Substitutions in an antibody Fv against a DUF4926 protein

Target, a DUF4926 domain-containing protein from Corynebacterium: MPFNLFQTVRLTTDIPADESIDPPEPALSAGTTGTVVDLLDGTAYLVEFADDQGRTIALPALTEDQITRA

Starting Fv: VH: QVQLVQSGAEVKKPGSSVKVSCKASGGFNSNSLFSWVRQAPGQGLEWMGGIITDNGKPNYAQKFQGRVTITADESTSTAYMELSSLRSEDTAVYYCARLYYDGELKEFWGQGTLVTVSS VL: DIVMTQSPDSLAVSLGERATINCKSSQSLVSKKYLSRLIAWYQQKPGQPPKLLIYWGSTRASGVPDRFSGSGSGTDFTLTISSLQAEDVAVYYCQQMFVPPFTFGQGTKVEIK

Here is the predicted structure of the unmutated complex.
């Protein structure tokens, strides 16, 4: 079942840190919640993860298998 | 047919609070972003804050942090914005807007609520 | 908060000519290829609420004429009206949608020259 814009989702797997980008994105653990902010080409989702201050720490593109309903 | 209907105009004294409501006549989509945007006379749009109805998570522009509270009541399909410690520069039209996706991105705006702050 | 800065503050364009409005973000997620997708553009006429024109950087909202187009690269984003019509006289705003809070630019007034 597809996820929708502004839906809260939860990682099903760990996402490794991405040191190849600027600024680098930290690793994210399975179970971390995020918010869908873009519905990419029908096979991927742009998901925003934020710290407890609401500051965006990562904005990975994730496939349906990497997230679940929170 | 979706319509956003806001509460009526208000005249407030400095130091008081105002709470504006925004009712979605076609019901609430749990995956909506409700935003509050104000516009002072002759000025541009200023995003104040919003709430994602799926998780009730509000977010506020830094300028309004500590003075604004945004809530949503799914049972009545109504979003609220409360602004406290009012001052004359808070005189503006306050809009609510609802953004959601149902095969295309749709955004609906309320009619606006004029809030006048004067002594 | 990300600050969105539009330029110019106002412009006058002859009927049928091109109008170009720029919007620049104070923050770039430079490594993200999707940054330009998270920009929206709005038209506002006097006494009316804003109207969504462009979302996801370049997608026209339903009912928006194809003379309106959006593009962007890095921190710089552009709304183009390829052939200005009389009904296009309005104030135009960009909005970033990639991180809350979803801030607007200060607006650009477009007039007939």
């Amino acid at each position: 079942m597809p996820f929708n814009l502004f839906q809260t989702v939860r990682l099903t797997t760990d996402i490794p840190a991405d040191e190849s980008i600027d600024p680098p994105e930290p690793a994210l653990s399975a179970g971390t919640t995020g918010t869908v902010v873009d519905l990419l080409d029908g096979t991927a989702y742009l998901v925003e993860f934020a710290d407890d201050q609401g500051r965006t720490i990562a904005l990975p593109a994730l496939t349906e298998d990497q997230i679940t309903r929170a | 047919q979706v319509q956003l209907v806001q509460s009526g105009a208000e005249v407030k004294k400095p130091g008081s609070s105002v709470k504006v409501s925004c009712k979605a006549s076609g019901g609430f989509n749990s995956n909506s972003l409700f935003s509050w945007v104000r516009q002072a006379p002759g000025q541009g749009l200023e995003w104040m804050g919003g709430i994602i109805t799926d998780n009730g998570k509000p977010n506020y522009a830094q300028k309004f942090q500590g003075r604004v509270t945004i809530t949503a009541d799914e049972s009545t399909s109504t979003a609220y914005m409360e602004l406290s410690s009012l001052r004359s520069e808070d005189t503006a039209v306050y809009y609510c807007a609802r953004l959601y996706y149902d095969g295309e991105l749709k955004e609906f705006w309320g009619q606006g609520t004029l809030v006048t702050v004067s002594s | 908060d990300i600050v969105m800065t539009q330029s110019p503050d106002s412009l006058a364009v002859s009927l049928g000519e091109r109008a170009t409005i720029n919007c620049k973000s104070s923050q770039s997620l430079v490594s993200k290829k999707y940054l330009s997708r998270l920009i929206a553009w709005y038209q506002q006429k006097p006494g009316q609420p804003p109207k969504l024109l462009i979302y996801w950087g370049s997608t026209r909202a339903s009912g928006v004429p194809d003379r309106f187009s959006g593009s962007g690269s890095g921190t710089d984003f552009t709304l183009t009206i390829s052939s200005l019509q009389a009904e296009d006289v309005a104030v135009y705003y960009c909005q970033q949608m990639f991180v809350p809070p979803f801030t607007f630019g200060q607006g650009t007034k477009v007039e007939i020259k």

Residues are numbered sequentially along each chain. In the starting model, VH surrounds target F6, while VL lies across target L39, L40 and L46 and the acidic E25, D38 and E48. All structures and binding outcomes here are computed, not measured. Each mutant is compared with the parent sequence, the best design so far.

Following VH K57→R + VL Y34→R, how does binding compare with the parent sequence?

Result: It is predicted to be comparable, and the parent stays. VH R57 gains a salt bridge to target E48. VL R34 gives up tyrosine's packing on target L40 and A61 to lie against L46 and pair with D38. The new charge pairs may merely offset lost packing.

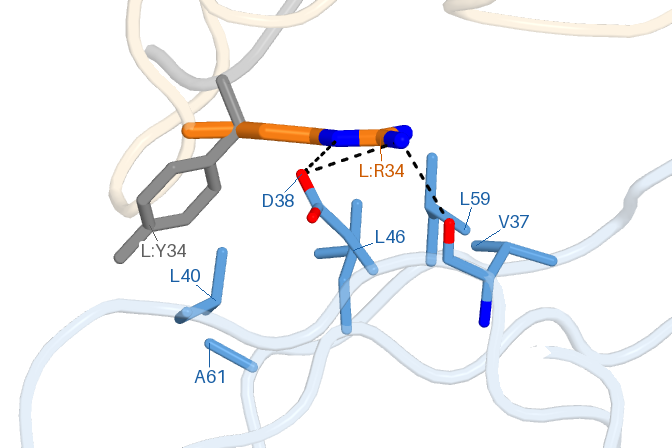
VL Y34→R near target D38, L40 and L46, with the old side chain gray, the new orange and target residues blue. Dashes in these pictures mark polar contacts in a single prediction; the text goes by what most predictions agree on, which may be fewer bonds.

Is VH S32→I + D54→Q + VL K32→Y + L38→V a gain-of-binding mutant?

Result: No, it is predicted to lose binding and is dropped. In the parent, VH D54 hydrogen-bonds to target T8, VL K32 pairs with target E25, and VL L38 rests on target D38 and L46. The mutant cannot be placed reliably, so no single cause can be assigned.

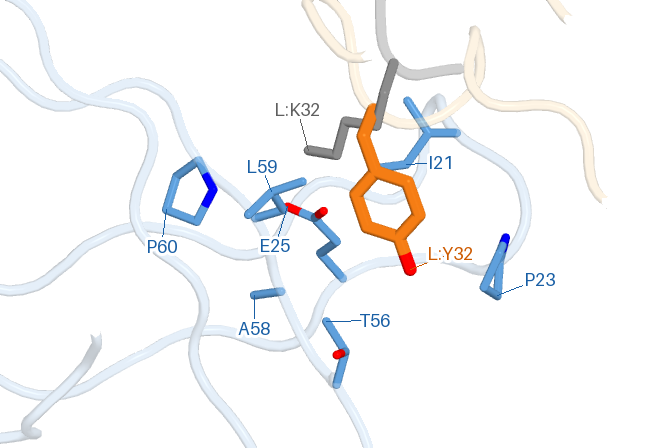
VL K32→Y near target I21, P23 and E25.

How does VL L29→H + P100→F alter recognition?

Result: Predicted recognition improves, and this becomes the parent sequence. In CDR-L1, H29 reaches target P23, where leucine had no lasting contact. In CDR-L3, F100 still lies on target E48 and adds a backbone hydrogen bond to T56, possibly using the amide hydrogen that proline lacks. The binder also shifts, so either substitution could be responsible.

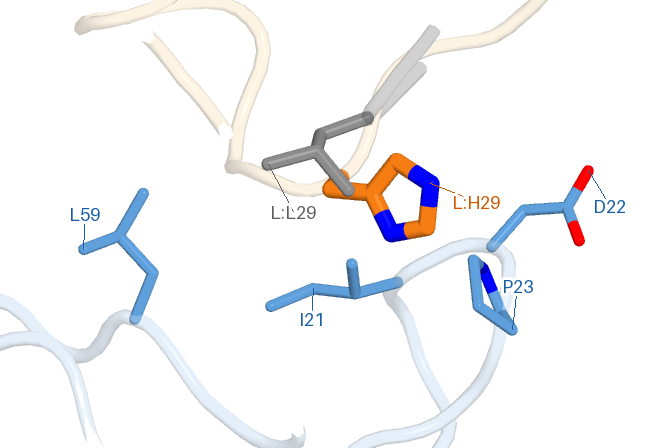
VL L29→H near target I21, D22 and P23.

After VH N59→Q + Y100→Q + VL S31→H + V99→I, how does binding compare?

Result: It is predicted to be weaker, so the parent stays. VH position 100 and VL position 31 lose faint contacts with target F6 and I21, while the other two keep their partners. Elsewhere, VL V30 leaves target L59 and VL R37 loses a salt bridge to target D41, suggesting an indirect cost.

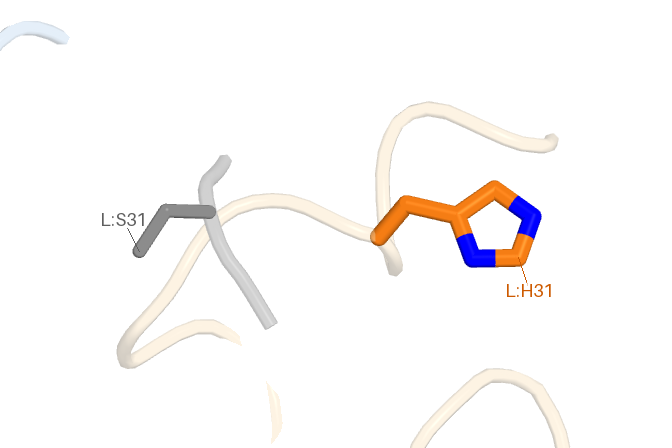
VL S31→H, with the old binder laid onto the new pose and no target residue close enough to draw.

Does VL P101→Q gain binding?

Result: Yes, the predicted gain is large, and the substitution is carried forward. Neither residue holds a steady contact with the target, but VL V30 now settles against target T56, I57 and A58, while a few other contacts lapse. Removing the rigid proline may let CDR-L3 and neighbouring CDR-L1 fit better.

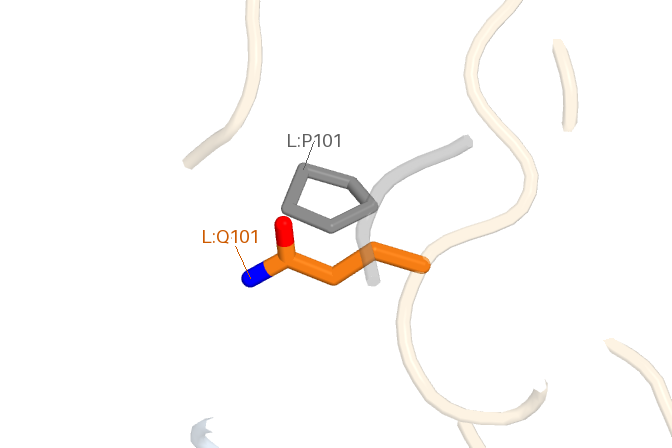
VL P101→Q, with no target residue close enough to draw.

What does VL S31→G + Y34→F + F98→L do to recognition?

Result: Predicted recognition worsens, and the mutant is discarded. VL G31 preserves a backbone hydrogen bond to target E25. However, VL F34 loses target L40 and the smaller VL L98 loses target T56, so reduced packing is a plausible cause.

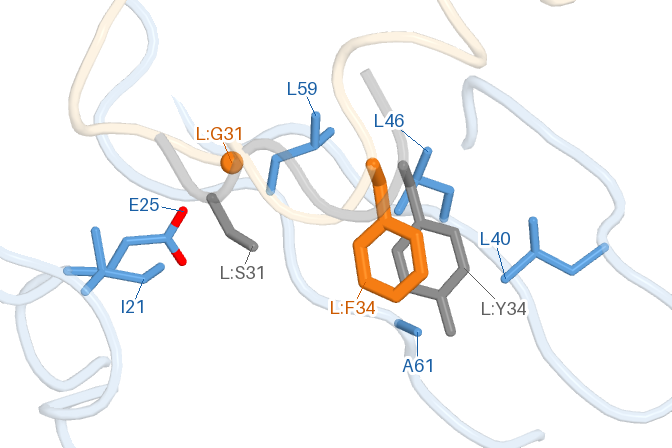
VL Y34→F + S31→G near target E25, L40, L46 and A61.

With VH N31→S + L33→I + L99→W, how does the binder compare with its parent?

Result: Predicted binding is similar, and the parent stays. All three new side chains lie against target F6, which the leucines already covered and asparagine grazed. This ring appears to accept differently shaped hydrophobic neighbours.

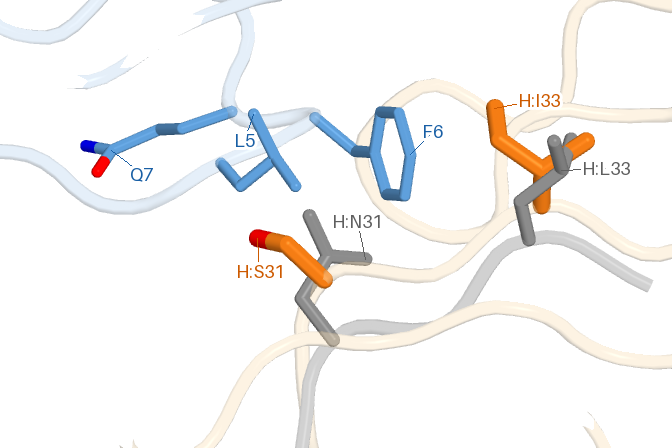
VH N31→S + L33→I near target L5, F6 and Q7.

Should VL S28→K count as a gain-of-binding substitution?

Result: No, it is neutral in the prediction and is not kept here. Like serine, lysine only brushes target D22 and P23, forming no salt bridge despite the nearby acid.

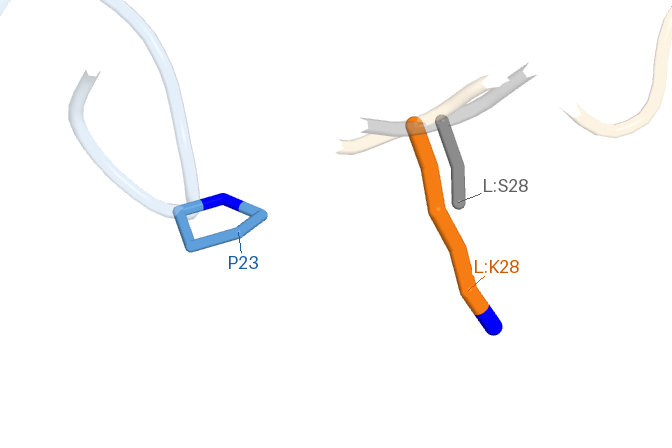
VL S28→K near target P23.

How does VH L99→F + VL S31→K change recognition?

Result: Predicted recognition improves, giving a new parent sequence. The substituted sites do not explain it: VH F99 only grazes target F6, and VL K31 trades a backbone hydrogen bond to target E25 for a light touch on D22. The benefit may come from new hydrogen bonds elsewhere, joining the VH Y101 backbone to target N4 and VL W56 to the target V37 backbone.

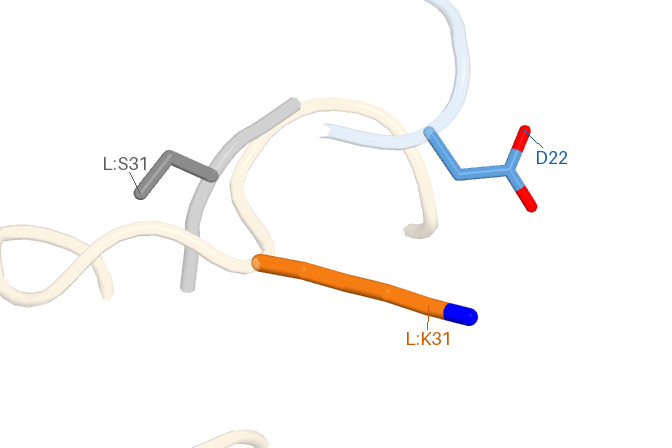
VL S31→K near target D22, with the old binder laid onto the new pose.

Following VH N31→I + VL S28→K + L35→G, how does binding compare?

Result: It is predicted to be stronger, and all three are carried forward. In CDR-H1, I31 keeps target Q7 and adds F6, a good partner for a nonpolar side chain. VL K28 rests on target P23, VL G35 comes near target L59, and VL K32 gains a salt bridge to target D18. Since S28→K was neutral alone, the gain probably needs at least one of the other changes.

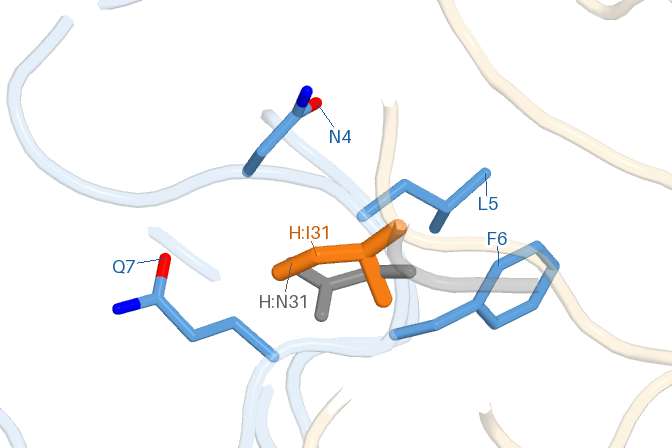
VH N31→I near target F6 and Q7.

Is VL K33→L + S36→R a gain-of-binding mutant?

Result: No, predicted binding is about the same, so the parent stays. Neither CDR-L1 position engages the target steadily before or after. Nearby, VL Q27 gains a hydrogen bond to target T56, while VL H29 slips off target I57.

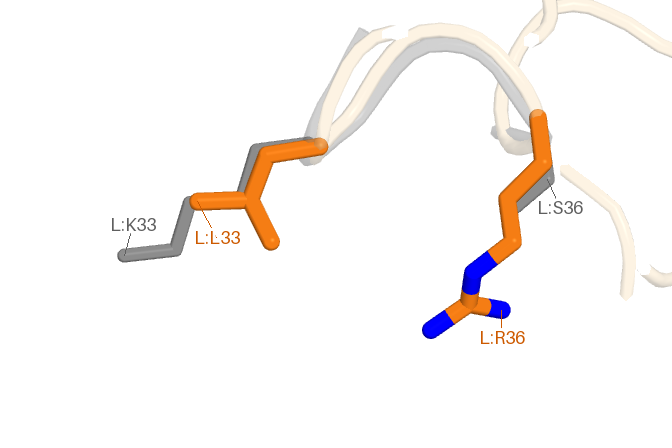
VL K33→L + S36→R, with no target residue close enough to draw.

How does VL Q27→K + Y34→F affect recognition?

Result: Predicted recognition worsens, and neither is kept. VL F34 retains tyrosine's packing on target L40, L46 and A61, but VL K27 loses a slight contact with target T56. VL H29 also loses its hydrogen bond to target E25 and its packing on E25 and T56, which suggests a displaced CDR-L1.

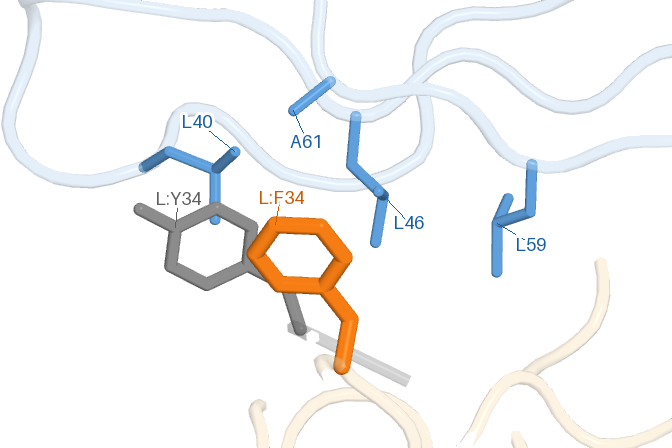
VL Y34→F near target L40, L46 and A61.

After VL H29→V + W56→F + V99→R + Q101→H, how does the binder compare?

Result: Predicted binding is far weaker, and the parent stays. VL V29 loses histidine's hydrogen bonds to target E25 and T56. VL F56, lacking the indole NH, cannot bond to the target V37 backbone. The long, charged VL R99 abandons valine's packing on target F6, T35 and V37, and VL H101 loses a hydrogen bond that glutamine had by now formed to the target G54 backbone. The binder shifts and VL K32 loses both salt bridges, so the damage is probably shared.

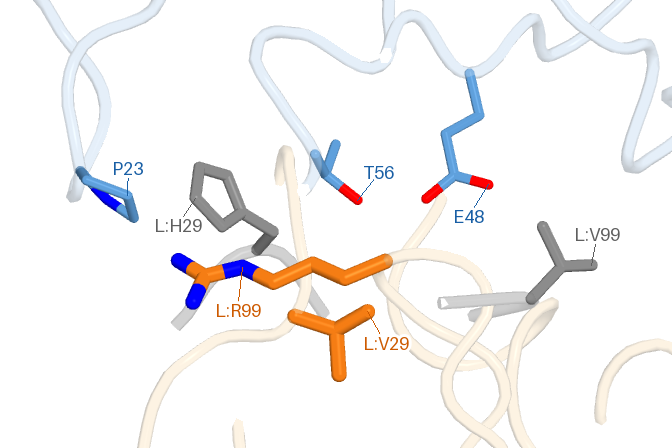
VL V99→R + H29→V near target P23, E48 and T56, with the old binder laid onto the new pose.

Does VH Y101→F + VL Y34→F + F98→L + F100→I gain binding?

Result: No, it is predicted to lose binding and is dropped. Three positions keep their partners, but VL L98 again misses target T56, and VL L38 leaves target V37 and L46. Each mutant carrying VL Y34→F has fared worse, although that substitution is never tested alone.

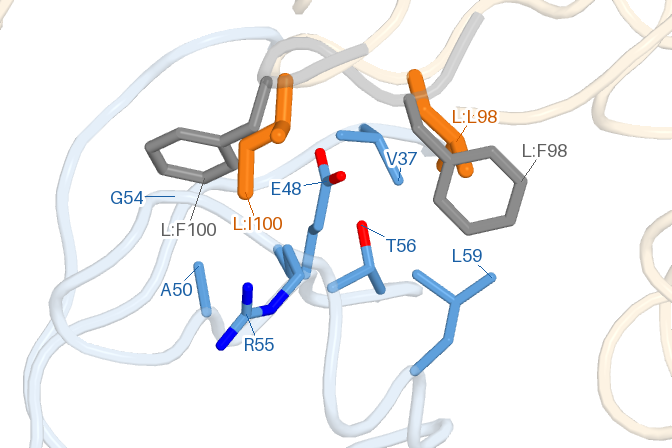
VL F100→I + F98→L near target E48, A50, T56 and L59.

How does VH G56→L + VL K33→L + I39→L + Q101→G alter recognition?

Result: Predicted recognition improves, and this becomes the parent sequence. VH L56 and VL L39, like their predecessors, make no steady target contact. VL L33 brushes target L46, VL G101 gives up the hydrogen bond to target G54, and VL K32 adds packing on target D18. These small changes leave the gain largely unexplained, but glutamine is evidently not essential at VL position 101.

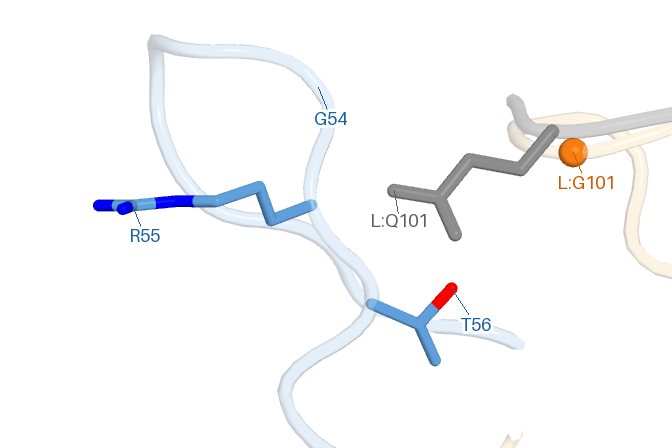
VL Q101→G near target G54, R55 and T56.

This last mutant is the best overall, with predicted binding far better than the start: VH: QVQLVQSGAEVKKPGSSVKVSCKASGGFNSISLFSWVRQAPGQGLEWMGGIITDNLKPNYAQKFQGRVTITADESTSTAYMELSSLRSEDTAVYYCARFYYDGELKEFWGQGTLVTVSS VL: DIVMTQSPDSLAVSLGERATINCKSSQKHVKKLYGSRLLAWYQQKPGQPPKLLIYWGSTRASGVPDRFSGSGSGTDFTLTISSLQAEDVAVYYCQQMFVFGFTFGQGTKVEIK

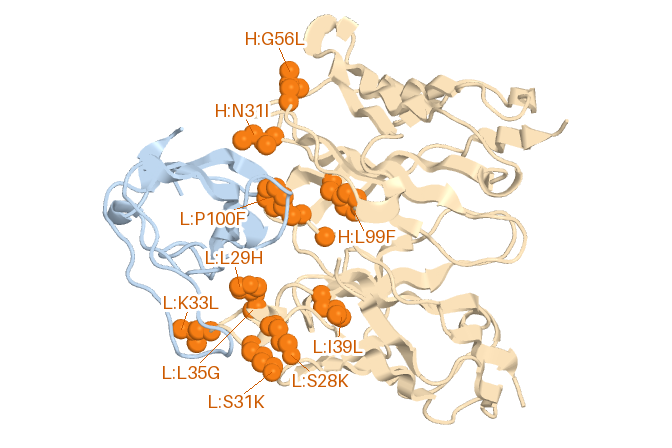
The final complex, with the target pale blue, the binder pale orange and side chains that differ from the start as orange spheres.

What does this target want from a binder? The predictions favor hydrophobic side chains around target F6, supplied by VH I31, L33, I52 and F99 and VL V99. Beside them, polar VH D54 and N55 bond to target T8, and VH Y101 covers target L5 and L39. They favor aromatic VL F98 and F100 against target E48, and VL Y34 and L38 over the nonpolar patch around target L46. Well-placed donors and positive charges complete the interface: VL H29 for target E25 and T56, VL K32 for target D18 and E25, VL R37 for target D38, and VL W56 for the target V37 backbone.

The clearest single lesson is to avoid proline at VL position 101. On the weaker evidence of combined substitutions, the predictions also argue against VL Y34→F, shrinking VL F98, putting arginine at VL position 99, and removing the donors of VL H29, K32 or W56. Positive charge added without an acidic partner in reach shows no predicted benefit by itself.